Antibody mutations against bacteriophage lambda head decoration protein D

The binder, an antibody Fv, covers a surface of short strands and neighboring loops on a Bacillota version of bacteriophage lambda head decoration protein D. The patch mixes exposed backbone and polar side chains with tyrosine, proline and aliphatic residues.

Target: MFLKKKQTYQNDPSFISSYHSISRTRTATQDMGKEIGGKIILKAGSVYPANDETAEGIVVNDVDLTNGGYPVAVLVEGYVYEDRLPEEVTPEAKAVLKEIKFEAYNHGGE

Starting Fv: VH: EVQLVESGGGLVQPGGSLRLSCAASGFTFSNYFMHWVRQAPGKGLEWVASIYPGSGQPSYADSVKGRFTISADTSKNTAYLQMNSLRAEDTAVYYCARGIQDEDAAFSYLTFDYWGQGTLVTVSS VL: DIQMTQSPSSLSASVGDRVTITCRASQSSILSLVAWYQQKPGKAPKLLIYSDSRLQSGVPSRFSGSRSGTDFTLTISSLQPEDFATYYCQQGNFNPIITFGQGTKVELK

The two are predicted to dock like this:
Amino acid sequence: MFLKKKQTYQNDPSFISSYHSISRTRTATQDMGKEIGGKIILKAGSVYPANDETAEGIVVNDVDLTNGGYPVAVLVEGYVYEDRLPEEVTPEAKAVLKEIKFEAYNHGGE
Amino acid sequence: EVQLVESGGGLVQPGGSLRLSCAASGFTFSNYFMHWVRQAPGKGLEWVASIYPGSGQPSYADSVKGRFTISADTSKNTAYLQMNSLRAEDTAVYYCARGIQDEDAAFSYLTFDYWGQGTLVTVSS
Amino acid sequence: DIQMTQSPSSLSASVGDRVTITCRASQSSILSLVAWYQQKPGKAPKLLIYSDSRLQSGVPSRFSGSRSGTDFTLTISSLQPEDFATYYCQQGNFNPIITFGQGTKVELK
Repeated sequence: MFLKKKQTYQNDPSFISSYHSISRTRTATQDMGKEIGGKIILKAGSVYPANDETAEGIVVNDVDLTNGGYPVAVLVEGYVYEDRLPEEVTPEAKAVLKEIKFEAYNHGGE
Repeated sequence: EVQLVESGGGLVQPGGSLRLSCAASGFTFSNYFMHWVRQAPGKGLEWVASIYPGSGQPSYADSVKGRFTISADTSKNTAYLQMNSLRAEDTAVYYCARGIQDEDAAFSYLTFDYWGQGTLVTVSS
Repeated sequence: DIQMTQSPSSLSASVGDRVTITCRASQSSILSLVAWYQQKPGKAPKLLIYSDSRLQSGVPSRFSGSRSGTDFTLTISSLQPEDFATYYCQQGNFNPIITFGQGTKVELK
């Protein structure tokens, strides 16, 4: 690859495509997570609080909710590679996420 | 009014143990991150540990992992720092601090809006 | 881990001066935000700025913060007698790693 997309700290989420983004703090609750390996995890890239018309943004970090609610960062403005998200963002959620531009990371001719 | 009062500091020999307390008042304790930050004499600030009292989930600086344990008792509005296997380099004033709660700022809870007065821990022979 | 390198380590200034203190992060992260604290001798630190540029309640507007890449700046637009103190920058991220700069002492000239 002869052009770099992003030169950042190695733990930055791969689905955020721009340095310019705005994130906020929200409380994640156990009902938002999924059971994985005996834990309740809200995965980075999930739609917060739900993947529907109530959407406020995209979760930027994994959160362990096994023992109760926990604060999480939620991207509310910026550019996101939708093909790098763990689940498809519904049309209802996209319609309310007006400050997020959803892009594809790769559009190869397969 | 928000108040944080540390206690439990003192003189201890290397290898010893000490438990610090941070009594909190003036806010809903379970909703705020609590932190311990230390400052060695004449030195800068060093983060030690954090806990979210609502879930009891802790985090630690590498320098104290395996030796220190942070905990919280929401019924007493108190955070604790259990310090084991103490070393001379642990000598410091230990502050407890509250994480800010600003929903409009990412990771605001990792910055500290109220601090206690500090309690001195001296580790020496 | 992200290291925060503060400069200068000390400075002398007069009342009314514009004072600038810089912190440099060892790595860039879009999820790493910076706070600034003031500490006077024998006292606990006091929060001035969080999330790079947000002014804490009760802090005078002469204090401001900004970011340019890995460089973070605290500015005091017109230094007041109560501003002679030591200043620390601090960053935190979602791995929770919280680190402080080594401090900048602002002294009366």

All structures and outcomes here are predictions from a model, with no experiment behind them. H: and L: mark heavy and light chain residues, numbered sequentially along each chain; unprefixed residues belong to the target. Each design is compared with its parent, the best design up to that point.

At the start, CDR-H1 and CDR-H2 meet Tyr70 and Pro71, CDR-H3 runs along the strand from Ser23 to Arg26, and the light chain covers the loop around Asp12.

Design 1. H:S55D changes a CDR-H2 serine resting against Asn67, and L:I97V shortens a CDR-L3 residue with no steady contact. The pair is computed to be unfavorable. H:Asp55 reaches Tyr70 as well as Asn67, while L:Val97 stays uninvolved. A carboxylate near Asp64 may be unwelcome, though neither mutation is tested alone.

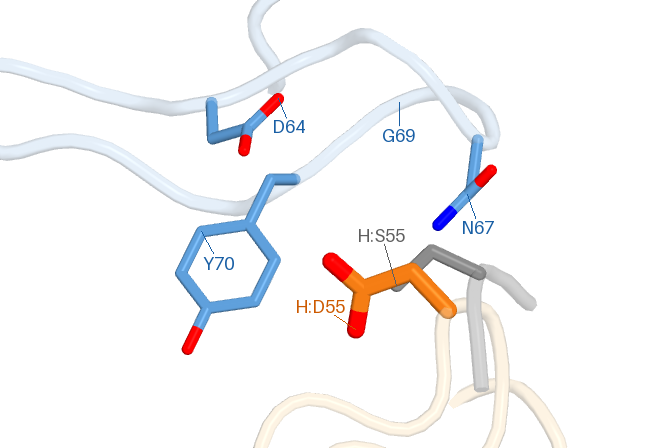
H:S55D near Asp64, Asn67 and Tyr70, with the old side chain gray, the new one orange and target residues blue. In every panel, a dashed line is a polar contact in that particular model; the text counts only contacts that most of the models share.

Design 2. H:S55N replaces the same serine beside Asn67. Predicted affinity increases, and this becomes the parent. H:Asn55 touches Asn67 and Gly68 and hydrogen bonds to the Gly69 backbone. Glycines leave backbone accessible, and a compact, neutral amide probably fits it well.

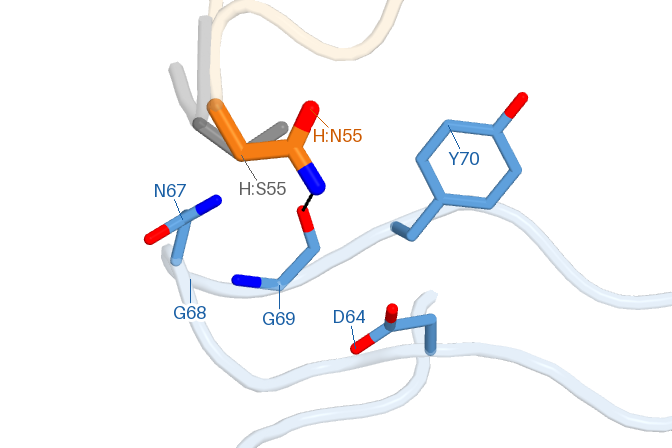
H:S55N beside Asn67, Gly68 and Gly69.

Design 3. L:F94V removes a CDR-L3 ring lying against Asn11 and Asn61. The modelled interaction is essentially unchanged, so the parent stays. Valine retains only Asn61, and H:Gln57 loses a hydrogen bond to the Asp64 backbone. The ring seems to add little among these polar neighbors.

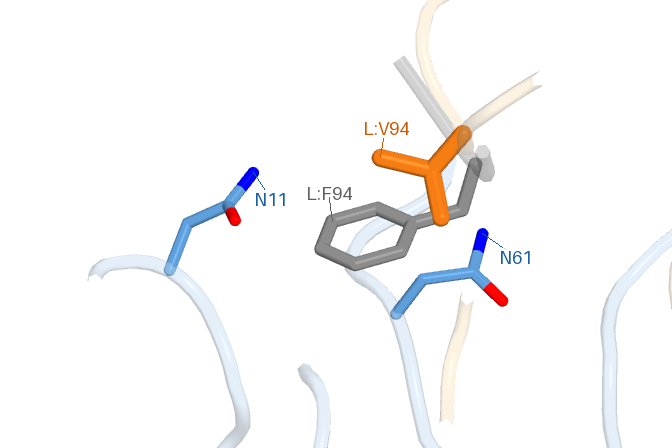
L:F94V with Asn11 and Asn61.

Design 4. H:Y109N replaces a tyrosine against Thr25 and Pro71, L:L31F a leucine against Pro13 and Val60, and L:P96K a proline grazing Tyr70. The modelled interaction gets stronger, and all three carry forward. L:Phe31 adds Ile16, while L:Lys96 lies against Tyr70 and hydrogen bonds to it. L:Phe94 gains Asp12 and Pro13, but H:Asn109 only brushes Pro71 and H:Phe107 loses its backbone bond to Thr25. The light chain gains may outweigh these losses, though credit cannot be divided.

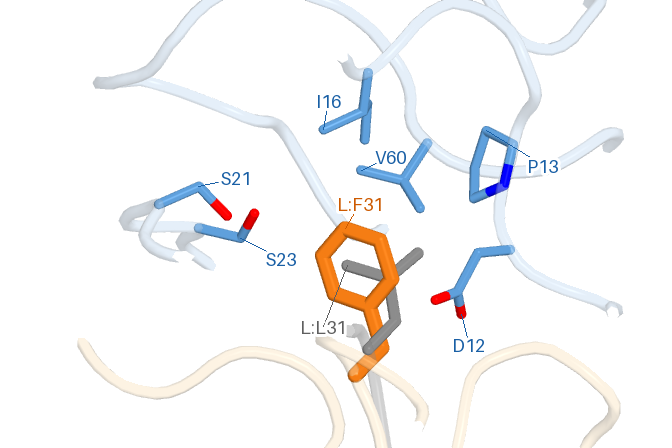
L:L31F among Pro13, Ile16 and Val60.

Design 5. H:Y52V swaps the CDR-H2 tyrosine covering Tyr70 and Pro71 for a small branched residue. Predicted affinity decreases sharply. Valine touches only Tyr70, and H:Asn55 loses its packing against Asn67 and Gly68. The tyrosine probably provides a broad face for both target rings and may also steady its own loop.

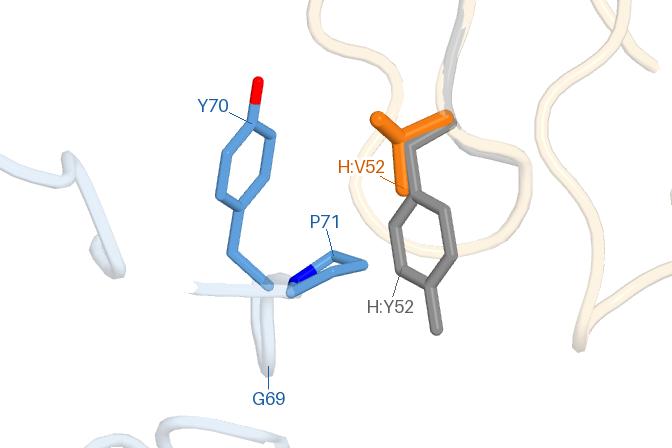
H:Y52V next to Tyr70 and Pro71.

Design 6. H:Q57N shortens a glutamine that touches Tyr70 and bonds to the Asp64 backbone; L:F94V removes the ring now contacting Asn11, Asp12, Pro13 and Asn61. The combination is computed to be favorable and becomes the parent. H:Asn57 preserves the glutamine's interactions, and L:Val94 keeps Asn11 and Asn61. Elsewhere, the L:Phe31 contact with Ile16, the H:Ala106 contact with Arg24 and the L:Lys96 hydrogen bond disappear, so contacts do not explain the gain. L:F94V was neutral earlier, which hints at H:Q57N, but the background has changed.

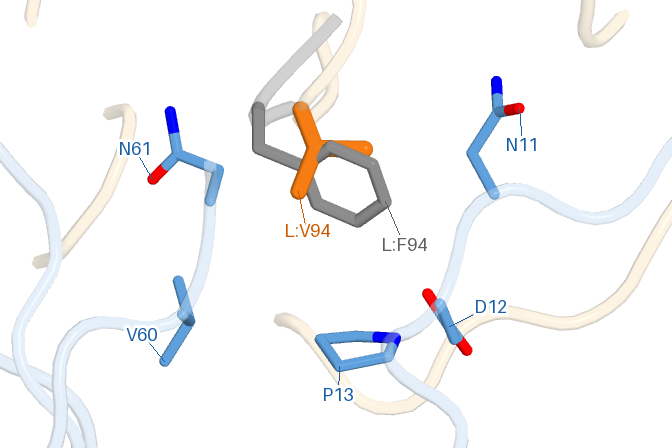
L:F94V near Asn11, Asp12, Pro13 and Asn61.

Design 7. H:N55R replaces the asparagine that, in this parent, touches Asn67, Gly68 and Tyr70 and bonds to the Gly68 backbone. L:F31M replaces the ring on Pro13 and Val60. The modelled interaction gets much weaker. H:Arg55 still hydrogen bonds to the loop, but L:Met31 loses Pro13 and H:Phe107 loses Val60. These flexible side chains may fit less snugly, and either could be responsible.

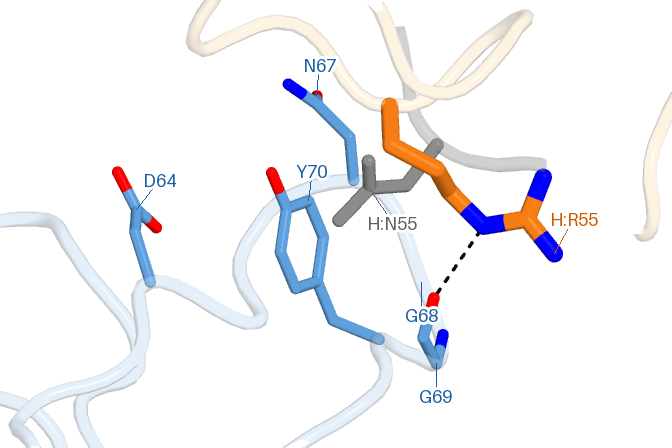
H:N55R beside Asn67, Gly68, Gly69 and Tyr70.

Design 8. H:Y52V returns in the current parent, where the tyrosine still covers Tyr70 and Pro71. It is computed to be strongly unfavorable. Valine reaches both residues this time, yet H:Asn55 again loses its packing against Asn67 and Gly68. Merely touching the two rings appears insufficient.

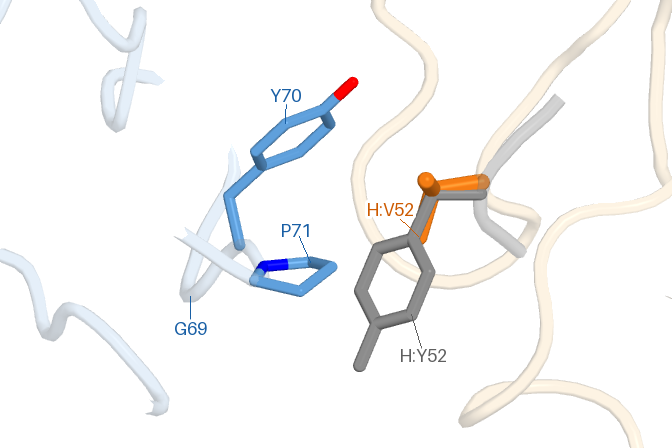
H:Y52V with Gly69, Tyr70 and Pro71.

Design 9. H:A105N and H:A106L enlarge CDR-H3 alanines whose backbones bond to Thr25 and Ser23, respectively, while L:N93V changes a residue skimming Asp12. Predicted affinity decreases. H:Leu106 now bonds to Thr25 and touches Pro71, Val72 and Ala73; H:Asn105 just grazes Thr25, and L:Val93 has no lasting contact. The Ser23 pairing and the H:Glu103 bond to Arg26 are gone, suggesting that added bulk shifts the loop along the strand.

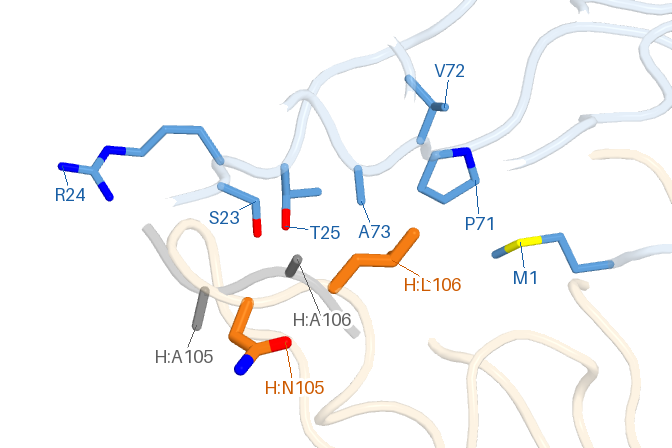
H:A105N and H:A106L near Ser23, Thr25, Pro71 and Ala73.

Design 10. H:Y52H puts a smaller ring against Tyr70 and Pro71, and L:N95R lengthens a residue that brushes Asn11. Together they are computed to be very unfavorable. H:His52 keeps both partners and L:Arg95 settles against Asn11, but H:Asn55 loses its packing on Asn67 and Gly68. That echoes the valine designs and points to position 52, without clearing the arginine.

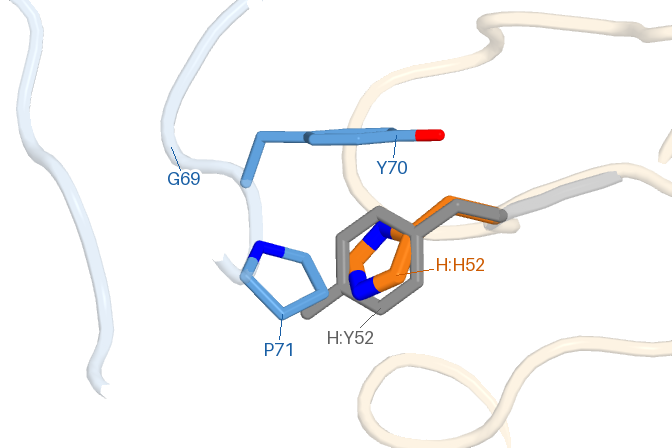
H:Y52H facing Tyr70 and Pro71.

Design 11. H:Y52L offers Tyr70 and Pro71 a leucine in place of the tyrosine. Predicted affinity decreases steeply. Leucine touches both, and the only contact lost is between L:Val94 and Asn61, which hardly explains so large a drop. Tyrosine's shape or hydroxyl probably matters beyond simple hydrophobicity.

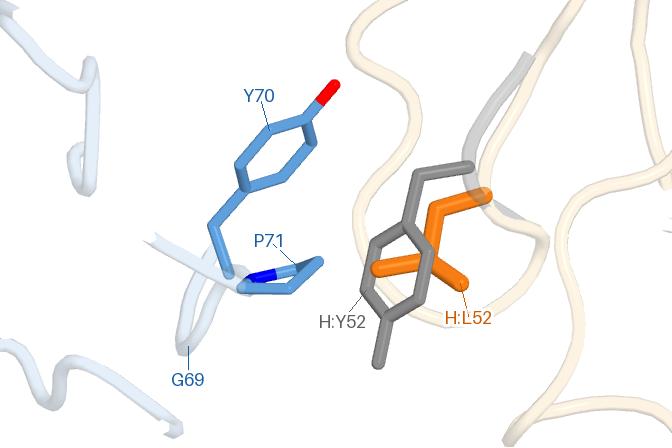
H:Y52L against Tyr70 and Pro71.

Design 12. H:N57H changes the asparagine on Asp64 and Tyr70, L:S28N a serine grazing Asp12, and L:I30Y an isoleucine against Asp12 and Ile16. The modelled interaction gets weaker. L:Asn28 pairs with the Tyr9 backbone and touches Tyr19, and L:Tyr30 adds Ser18 and Tyr19. However, CDR-H2 loses its bonds to the Asp64 and Gly68 backbones, which may cost more than CDR-L1 gains.

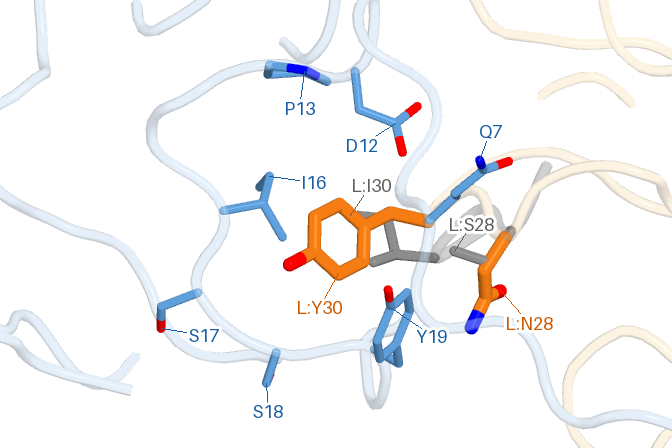
L:S28N and L:I30Y near Asp12, Ile16, Ser18 and Tyr19.

Design 13. H:N55S and H:N57Y replace the asparagines that flank Tyr70 and bond to the Gly68 and Asp64 backbones. The pair is computed to be unfavorable. H:Ser55 bonds to Gly69 but loses Tyr70, while H:Tyr57 touches Asp64 and Tyr70 without a hydrogen bond. Packing seems a poor substitute for the amides here.

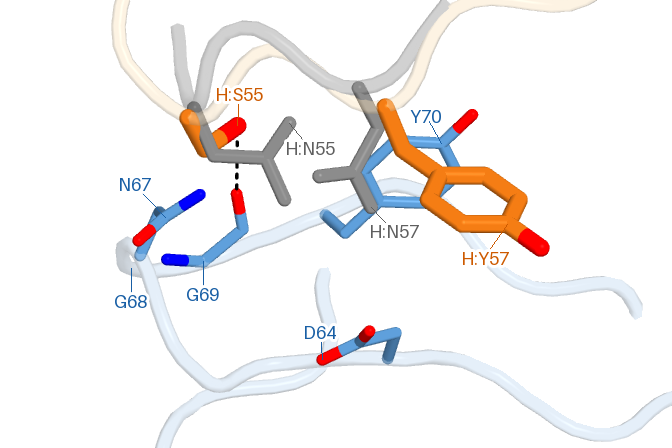
H:N55S and H:N57Y around Asp64, Gly68, Gly69 and Tyr70.

Design 14. H:N55S and H:N57L replace the same backbone-bonding asparagines, and L:F31Y adds a hydroxyl to the ring on Pro13 and Val60. Predicted affinity decreases. L:Tyr31 gains Ile16 and a hydrogen bond to Ser23, but H:Ser55 only skims its loop and H:Leu57 packs without bonding to Asp64. The CDR-H2 losses could mask a useful tyrosine.

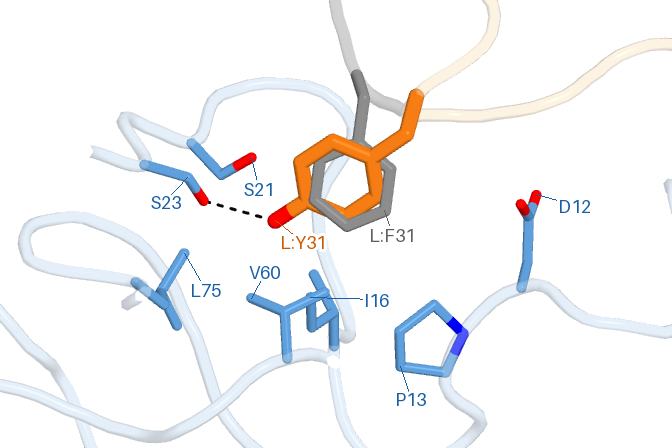
L:F31Y among Pro13, Ile16, Ser23 and Val60.

Design 15. L:N93F enlarges an asparagine in marginal contact with Asp12. Predicted affinity is about the same, and the parent is kept. The ring only brushes Asn11, so this position probably lies too far out to contribute much.

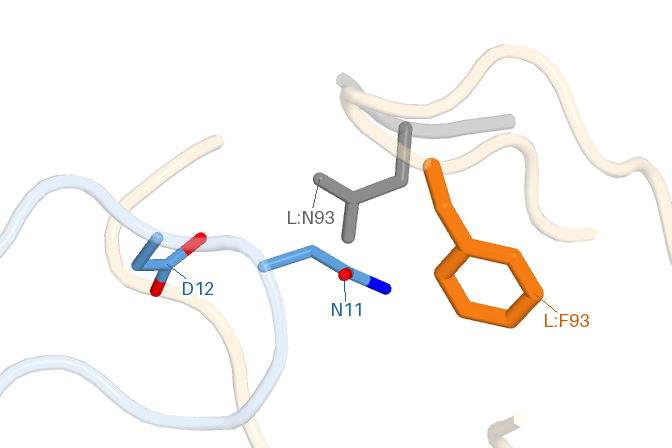
L:N93F near Asn11 and Asp12.

Design 16. H:Y52R replaces the tyrosine on Tyr70 and Pro71, and L:S28Y the serine grazing Asp12. The modelled interaction gets far weaker. No reliable binding arrangement emerges, so new contacts cannot be described. Losing H:Tyr52 is a plausible cause given the earlier designs, though L:Tyr28 may contribute.

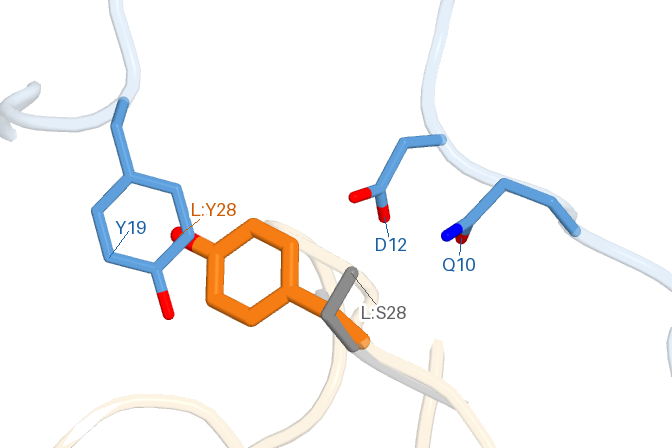
L:S28Y near Gln10, Asp12 and Tyr19, with the variant laid onto the parent's pose.

Design 17. H:N55L exchanges the amide bonded to Gly68 for a similarly sized hydrocarbon, and L:S28G strips the side chain near Asp12. Predicted affinity decreases greatly. H:Leu55 keeps the same neighbors and bonds to Asn67 through its backbone, but the Gly68 bond is lost; L:Gly28 just grazes Tyr9. The missing amide may be the cost, although glycine could also loosen CDR-L1.

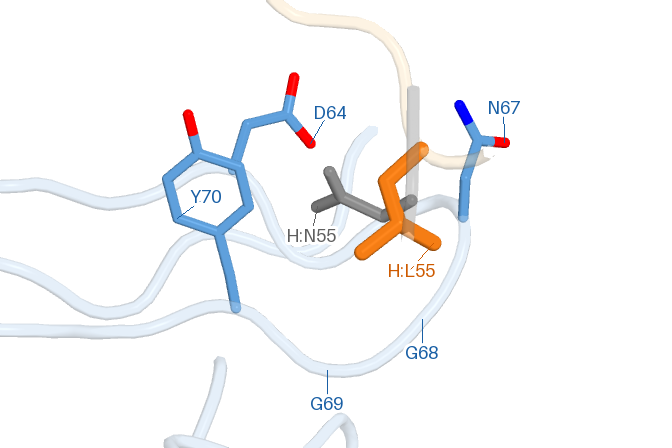
H:N55L beside Asn67, Gly68 and Tyr70.

The best overall is design 6, carrying H:S55N, H:Q57N, H:Y109N, L:L31F, L:F94V and L:P96K. Its predicted affinity is far above the start's, and its interface is modelled with confidence.

Final Fv: VH: EVQLVESGGGLVQPGGSLRLSCAASGFTFSNYFMHWVRQAPGKGLEWVASIYPGNGNPSYADSVKGRFTISADTSKNTAYLQMNSLRAEDTAVYYCARGIQDEDAAFSNLTFDYWGQGTLVTVSS VL: DIQMTQSPSSLSASVGDRVTITCRASQSSIFSLVAWYQQKPGKAPKLLIYSDSRLQSGVPSRFSGSRSGTDFTLTISSLQPEDFATYYCQQGNVNKIITFGQGTKVELK

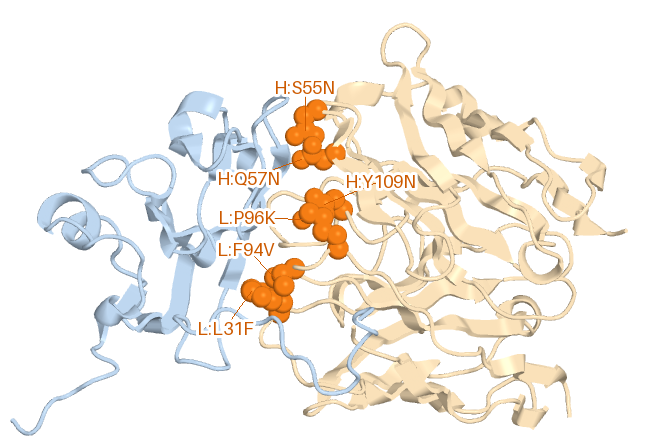
The final complex, with the target pale blue, the binder pale orange and side chains that differ from the start as orange spheres.

The predictions favor aromatic cover for Tyr70 and Pro71, supplied by H:Tyr52 and the untested H:Phe33, with L:Lys96 alongside. Every replacement of H:Tyr52 fares much worse, including valine and leucine on their own. Next door, they favor compact, neutral amides at H:55 and H:57 that bond to the backbone around Gly68 and Asp64. The evidence is most direct for H:Asn55, since position 57 only changes in combinations.

Along Ser23 to Arg26, the preferred arrangement uses backbone hydrogen bonds from H:Glu103 through H:Ala106, apparently helped by small residues at H:105 and H:106. Hydrophobic side chains cover the rest: H:Phe107 on Val60 and Ala73, L:Phe31 on Pro13 and Val60, and L:Ile30 on Ile16, beside the L:Ser29 bond to Asp12. Neither L:93 nor L:94 seems to need a ring. The predictions argue against replacing H:Tyr52, putting charged or hydrophobic residues at H:55, and trading hydrogen bonds to the target's backbone for extra bulk.